The target is the peptidoglycan-associated lipoprotein of Sphingomonadales: MTKSKLTISLFAGLVALTACSDHQPKTASLPPAPTTKAPAPTSNGNADVGAVRDTVVPGSHADFLRQVGTDMVHFALNSHDLDSEAKAILDREIQWFKKYPSTRVTIEGHCDERGTREYNIALGEKRADAVRDYLAKAGVANSINVISYGKERPLAMGSDEESWAQNRRAVTVTPN

The starting design is a 64-residue minibinder: QELTEDEKDREMFRKQMKKMVKFIDDKKLKKMLKEFESKKLTEEEAEEIFKEMMRLYRELVRKQ

Predicted structure:
Amino acid sequence: MTKSKLTISLFAGLVALTACSDHQPKTASLPPAPTTKAPAPTSNGNADVGAVRDTVVPGSHADFLRQVGTDMVHFALNSHDLDSEAKAILDREIQWFKKYPSTRVTIEGHCDERGTREYNIALGEKRADAVRDYLAKAGVANSINVISYGKERPLAMGSDEESWAQNRRAVTVTPN
Amino acid sequence: QELTEDEKDREMFRKQMKKMVKFIDDKKLKKMLKEFESKKLTEEEAEEIFKEMMRLYRELVRKQ
Repeated sequence: MTKSKLTISLFAGLVALTACSDHQPKTASLPPAPTTKAPAPTSNGNADVGAVRDTVVPGSHADFLRQVGTDMVHFALNSHDLDSEAKAILDREIQWFKKYPSTRVTIEGHCDERGTREYNIALGEKRADAVRDYLAKAGVANSINVISYGKERPLAMGSDEESWAQNRRAVTVTPN
Repeated sequence: QELTEDEKDREMFRKQMKKMVKFIDDKKLKKMLKEFESKKLTEEEAEEIFKEMMRLYRELVRKQ
């Protein structure tokens, strides 16, 4: 029970006790960007409704984003626990993966900027592990790899609670 | 205590990079891991190689 138990950097500057992660994502999750670069067959704006030409490829990452709604779940400070919102998202991921069981999946773990690199690599791995374990317990058969990015790849660049909350996340990455 | 903080960071980076190479067999990823391991690097240089590898890995996962 000696000193190796403690990651002191954890307490240093982390006075942000705002565990309110019920924020409205400012940039409302990444839109599934692949718009329908609709073929432009010279529609003259009168009769042509190309609604049938949905260009999202079944089983693609764009399809994943459309059906799941997001590729991220978020965490409270220093936590790797899945809350009810995270579980609701992952339940939609589970349904998608059961439709595409051969898709290889990477779960990326991420942290906000506070703390040492080593601490954040470990925390990111625990966050990604929590997601992988949740998927596996639900019977997802896909090949799942876990990678921790620690604090090395922030989504939001600010040094404030809004940015930090966006950065405390796990990201599900699927192939094209 | 056996490793300094920089050495612990370097070890963690290497573990993640090996997972990436194992999951996607790609020669650019292998080259980056070899570069990471083949010379004396400053902490900053090692970090930059790791960040670049993370970026490439994500692109490769999406292109599968």

The site spans a sheet and a neighbouring helix of the target. Its strands offer Thr106, Glu108, Asn145, Ile147, Ser148 and Val173, with Arg104, Tyr149, Glu152 and Arg153 in adjoining loops. The helix adds Arg117, Glu118, Ile121 and Glu125. The binder meets this mix of nonpolar and charged surface with its first and third helices. Every structure and binding effect described here comes from calculation, with no experiment behind it. Each mutant is built on the current lead and compared with it, and every swap is in the binder.

The first mutant, p.Tyr57Leu, is predicted to be severely damaging. Tyr57, on helix 3, hydrogen-bonds to the target's Thr106 and Asn145 and rests against Thr106 and Ile147. With leucine, no reliable binding arrangement emerges. Leucine is nonpolar but has neither ring nor hydroxyl, which suggests that this spot needs reach and hydrogen bonding as well.

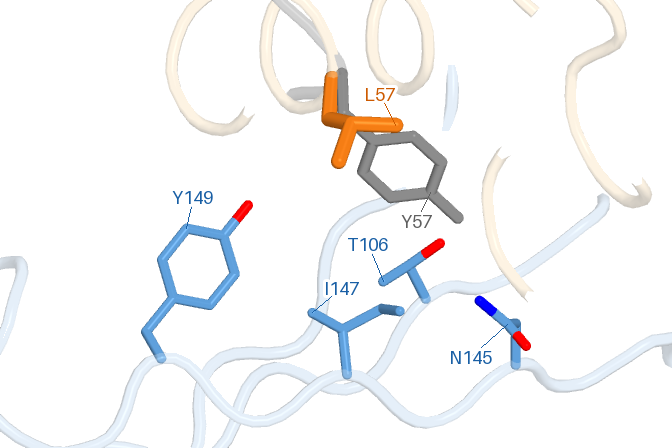
p.Tyr57Leu near the target's Thr106, Asn145 and Ile147, with the old side chain gray, the new one orange and target residues blue. Throughout, dashed lines are the polar contacts of just the one model drawn; the text follows the consensus of the predictions, so the two can differ.

Combining p.Phe13Tyr, p.Gln16Phe and p.Phe23Gln on helix 1 brings a large predicted loss. Phe13 only grazes the target, but Gln16 hydrogen-bonds to the backbone of the target's Ser148, and Phe23 lies against its Arg104 and Asn145. The mutant cannot be placed with confidence. Losing the amide at 16 or the ring at 23 could each be responsible.

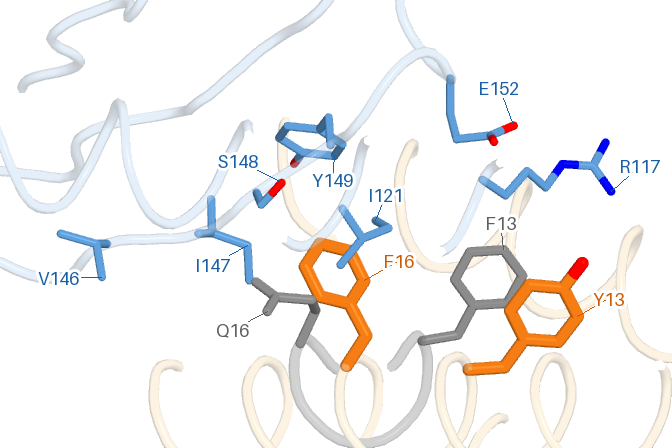
p.Gln16Phe and p.Phe13Tyr with the target's Arg117, Ile121, Ser148 and Glu152.

Heavy damage is predicted for p.Asp9Lys with p.Phe23Gly and p.Val61Ala. Asp9 sits against the target's Arg117 and hydrogen-bonds to the Glu118 backbone, so lysine would bring like charges together. The other swaps strip away side-chain bulk, including Val61's cover over the target's Thr106 and Val173. The binder's position becomes uncertain, and the causes cannot be separated.

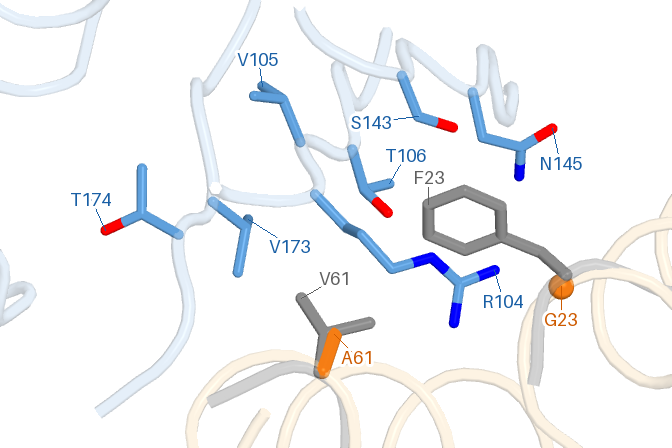
p.Phe23Gly and p.Val61Ala beside the target's Arg104, Thr106, Asn145 and Val173.

The pair p.Gln16Tyr and p.Arg62Asn is expected to be very damaging, with no dependable model of the complex. Arg62 bonds to the target's Asn176 through main-chain atoms, which asparagine also has. Suspicion therefore leans toward position 16, where a rigid ring replaces the flexible amide that reaches the target's Ser148.

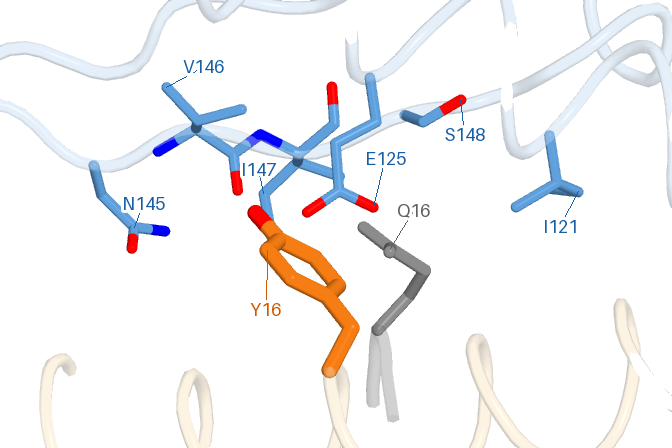
p.Gln16Tyr near the target's Ile121, Ile147 and Ser148.

Together, p.Lys19Ser, p.Met20Phe and p.Phe23Ser are predicted to do major damage. Lys19 forms a salt bridge with the target's Glu125, and both Lys19 and Met20 lean on its Ile147. Serine can replace neither that charge nor the Phe23 ring, and phenylalanine adapts less readily than methionine. Any of these might explain why no clear fit is found.

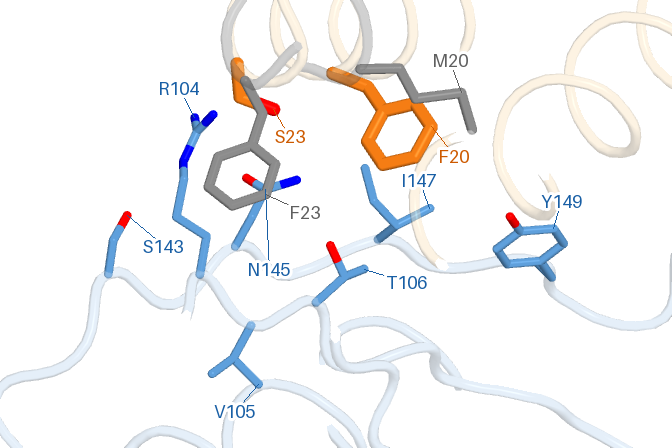
p.Met20Phe and p.Phe23Ser with the target's Arg104, Asn145 and Ile147.

On its own, p.Gln16Val is predicted to be highly damaging and leaves the docking unresolved. Valine's short, branched side chain cannot hydrogen-bond to the target's Ser148 backbone. Exposed main-chain groups are costly to cover without a polar partner, so that bond probably matters.

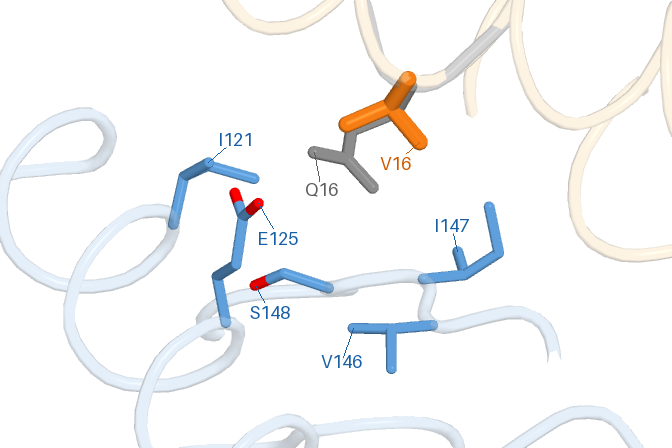
p.Gln16Val facing the target's Ile147 and Ser148.

The swap p.Met54Asn is predicted to be strongly advantageous, and this mutant becomes the current lead. Met54, on helix 3, lies against the target's Tyr149 and bonds to it through its own backbone. Asn54 keeps the packing, though not that bond in this model. The gains appear on helix 1: Met12 reaches the target's Ala122, Lys15 pairs with its Glu125, and the Lys19 backbone bonds to its Asn145. The smaller side chain may let the whole binder settle more closely.

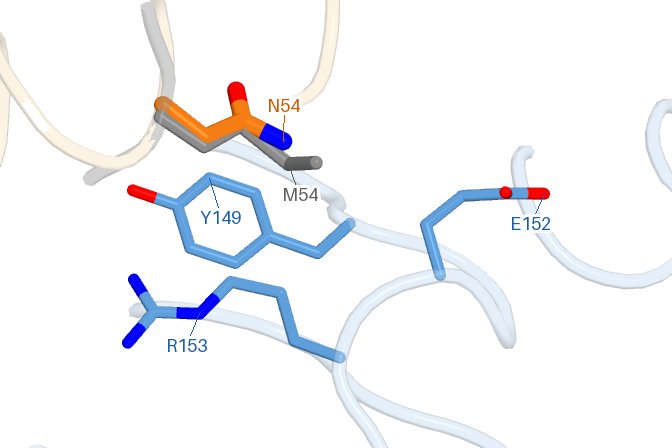
p.Met54Asn beside the target's Tyr149, Glu152 and Arg153.

Against this lead, p.Phe23Tyr with p.Glu43Phe and p.Lys51Ile is predicted to be badly damaging. Phe23 now nestles among the target's Arg104, Val105, Ser143, Ile144 and Asn145, perhaps leaving no room for a hydroxyl. Glu43 skims the target's Arg117 and Lys51 touches its Glu152, so two complementary charges also disappear. No trustworthy complex remains to distinguish these explanations.

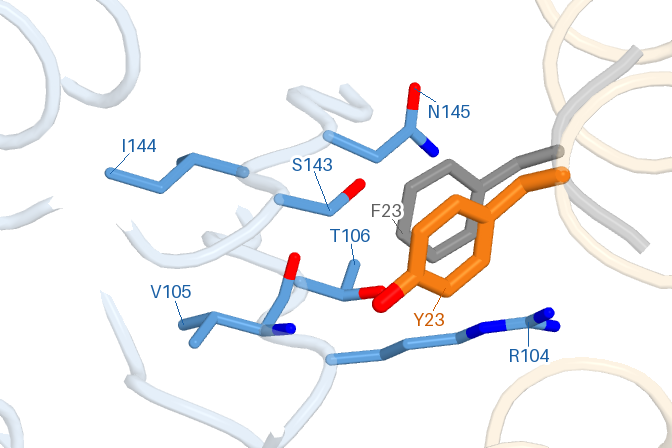
p.Phe23Tyr among the target's Arg104, Val105, Ser143, Ile144 and Asn145.

For p.Gln16Lys alone, the prediction is severe damage, without a settled binding mode. Gln16 here touches the target's Ile121 as well as bonding to the Ser148 backbone. Lysine is long and can donate hydrogen bonds, but it is charged and cannot accept them. A neutral amide seems the better match.

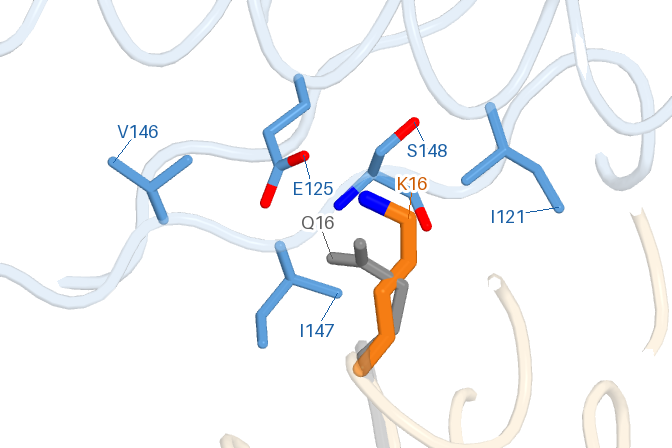
p.Gln16Lys near the target's Ile121, Glu125 and Ser148.

Making p.Lys8Arg and p.Phe23Lys together is expected to be very damaging, and the placement is again unreliable. Arginine preserves the charge that Lys8 presents to the target's Glu118. The likelier cause is position 23, where a snug ring gives way to a positive charge beside the target's Arg104.

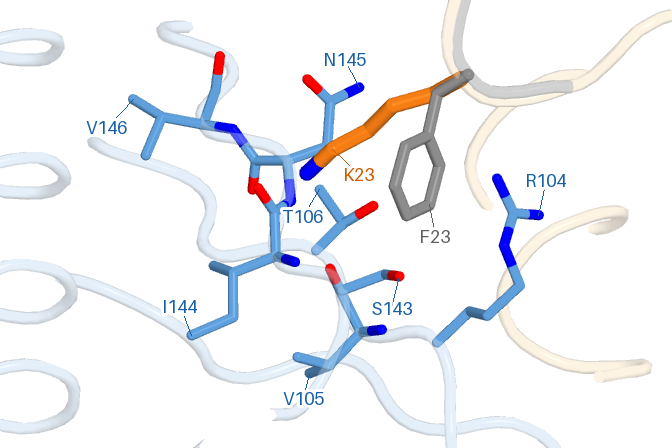
p.Phe23Lys with the target's Arg104, Ser143 and Asn145.

A steep predicted decline follows p.Tyr57Trp with p.Gln64Leu. Tryptophan is bulkier than tyrosine and lacks the hydroxyl suited to the target's Thr106 and Asn145. At the binder's tip, leucine cannot reproduce Gln64's hydrogen bond to the target's Arg104. Either change could account for the absence of a convincing fit.

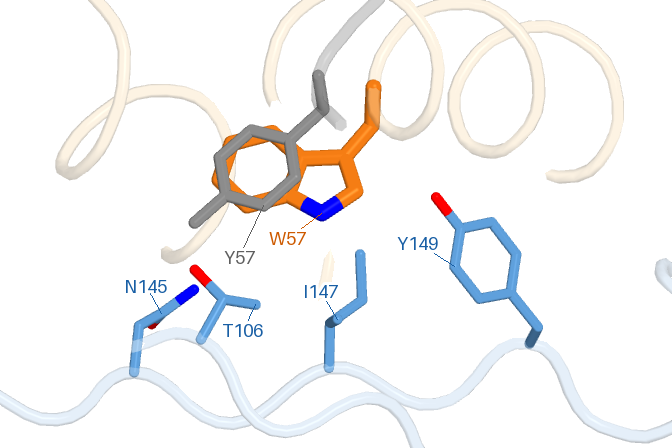
p.Tyr57Trp against the target's Thr106, Asn145 and Ile147.

The mutant carrying p.Glu5Arg, p.Phe13His and p.Tyr57Trp is predicted to be seriously damaging too, with no firm docking. Glu5 only brushes the target's Thr116, while Phe13 covers its Ile121, a nonpolar job less suited to histidine. Both tryptophan mutants fare poorly, which fits a preference for tyrosine at 57, though neither isolates it.

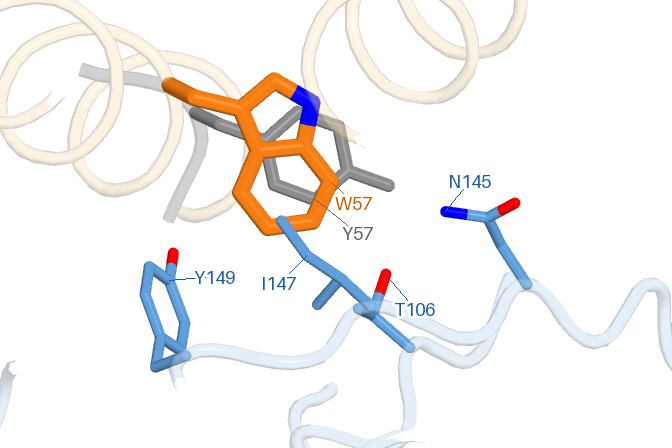
p.Tyr57Trp near the target's Thr106, Ile147 and Tyr149.

Pairing p.Met12Ala with p.Arg14Leu is predicted to be advantageous, and both swaps enter the current lead. Ala12 still touches the target's Glu118 and Ile121 but gives up Met12's contact with Ala122. Position 14 makes no lasting target contact either way. Meanwhile, the binder's Phe50 comes to rest on Ile121. Trimming position 12 may allow a closer approach, although leucine could also help by stabilizing the helix.

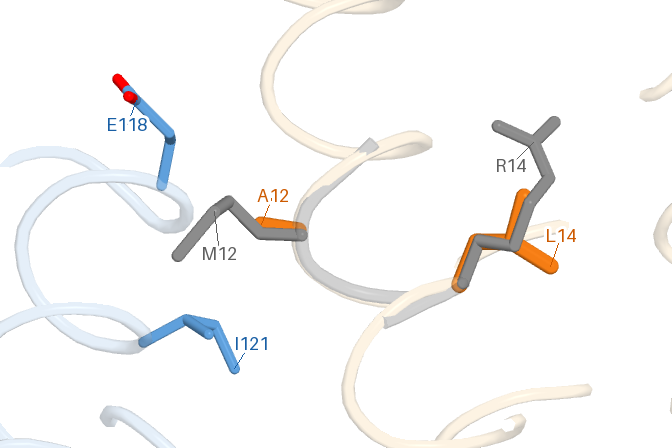
p.Met12Ala and p.Arg14Leu with the target's Glu118 and Ile121.

With p.Glu5Gln and p.Glu48Lys, the computed effect is heavily damaging and the binding arrangement unclear. Glu5 hardly meets the target's Thr116, and Glu48 has no consistent partner there. The binder grows more positive, but direct contacts do not explain the result.

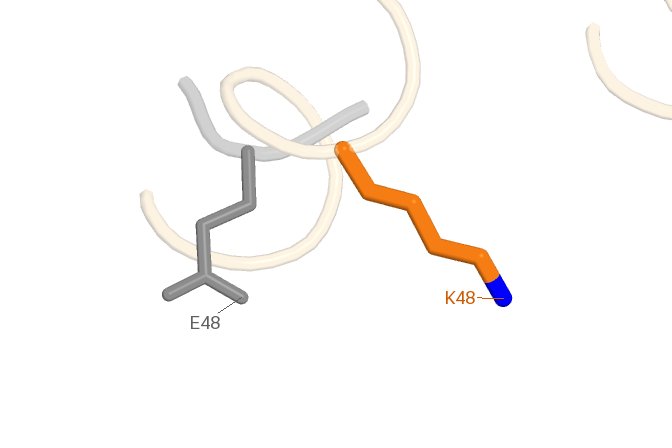
p.Glu48Lys, with no target residue close enough to draw.

Taken singly, p.Glu5Gln is also predicted to be severely damaging, so the lysine at 48 is not needed for such a loss. The glancing contact with the target's Thr116 offers no explanation, and the model gives no secure new position to inspect.

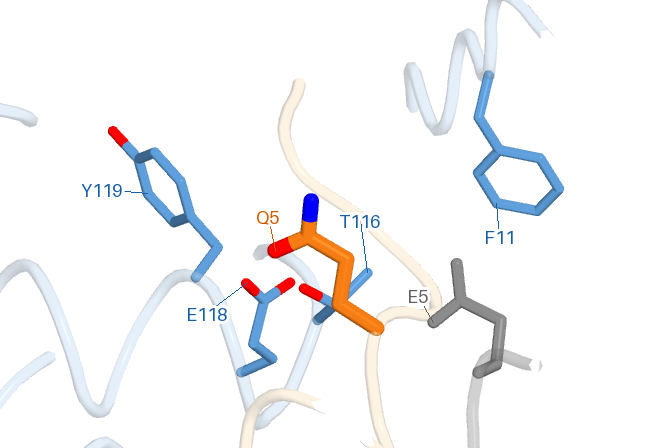
p.Glu5Gln near the target's Thr116, Glu118 and Tyr119.

The swaps p.Phe50Leu and p.Val61Ser are jointly predicted to be very damaging. Phe50 spans the target's Ile121 and Glu152, while Val61 covers its Thr106 and Val173. Leucine is smaller and serine polar, so thinner packing at both ends of helix 3 may be why the binder finds no definite seat.

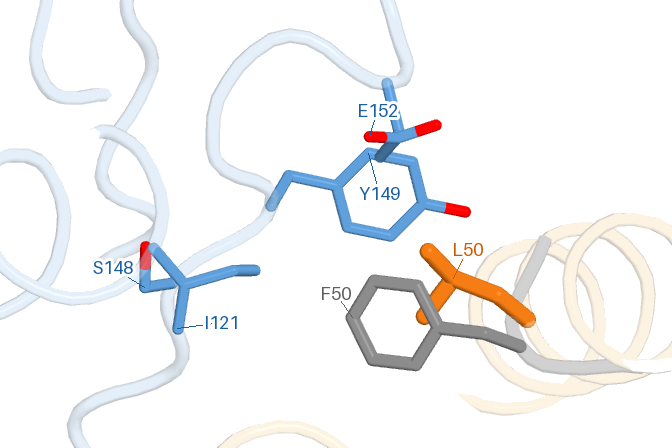
p.Phe50Leu beside the target's Ile121, Tyr149 and Glu152.

The combination of p.Glu5Gln, p.Glu47Val and p.Arg55Glu is predicted to be advantageous, and all three are kept. Gln5 now rests on the target's Thr116. Val47 trades a salt bridge with the target's Arg117 for packing against it, and removes a negative charge near its Glu152. Arg55 scarcely reached the target's Tyr149, whereas Glu55 pairs with its Arg153. Elsewhere, the binder's Phe13 gains contact with Arg117, and its Arg62 loses a bond to the target's Thr174 backbone. Better charge matching plausibly helps, but no single swap can be credited. Since p.Glu5Gln was damaging alone, its effect appears to depend on its companions.

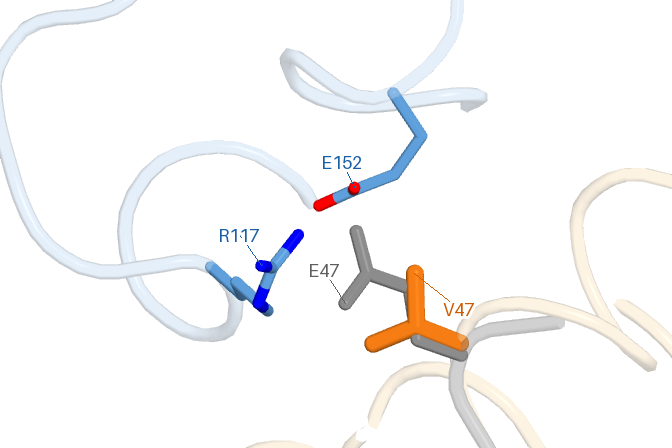
p.Glu47Val between the target's Arg117 and Glu152.

This is the best design overall, predicted to bind far better than the start, with a confidently modelled interface. It carries p.Glu5Gln, p.Met12Ala, p.Arg14Leu, p.Glu47Val, p.Met54Asn and p.Arg55Glu.

Final sequence: QELTQDEKDREAFLKQMKKMVKFIDDKKLKKMLKEFESKKLTEEEAVEIFKEMNELYRELVRKQ

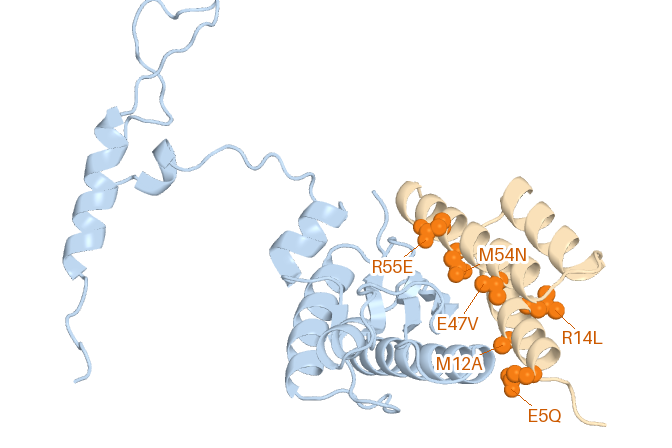
The final complex, with the target pale blue, the binder pale orange and the changed side chains as orange spheres.

The predictions favor a binder with two precise polar anchors: glutamine at 16 for the target's Ser148 backbone, and tyrosine at 57 for its Thr106 and Asn145. Around them, they favor nonpolar packing from Phe23 by the target's Arg104, Phe13 and Phe50 on its Ile121, and Val61 on its Val173, although these positions were only changed in combination. Compact residues suit position 54, against the target's Tyr149, and probably position 12. The modelled salt bridges join the binder's Lys15 and Lys19 to Glu125, Glu43 to Arg117, Glu55 to Arg153 and Arg58 to Glu108. The predictions argue against nonpolar or positively charged replacements at 16, losing the tyrosine at 57, disturbing the ring at 23, and neutralizing position 5 in isolation.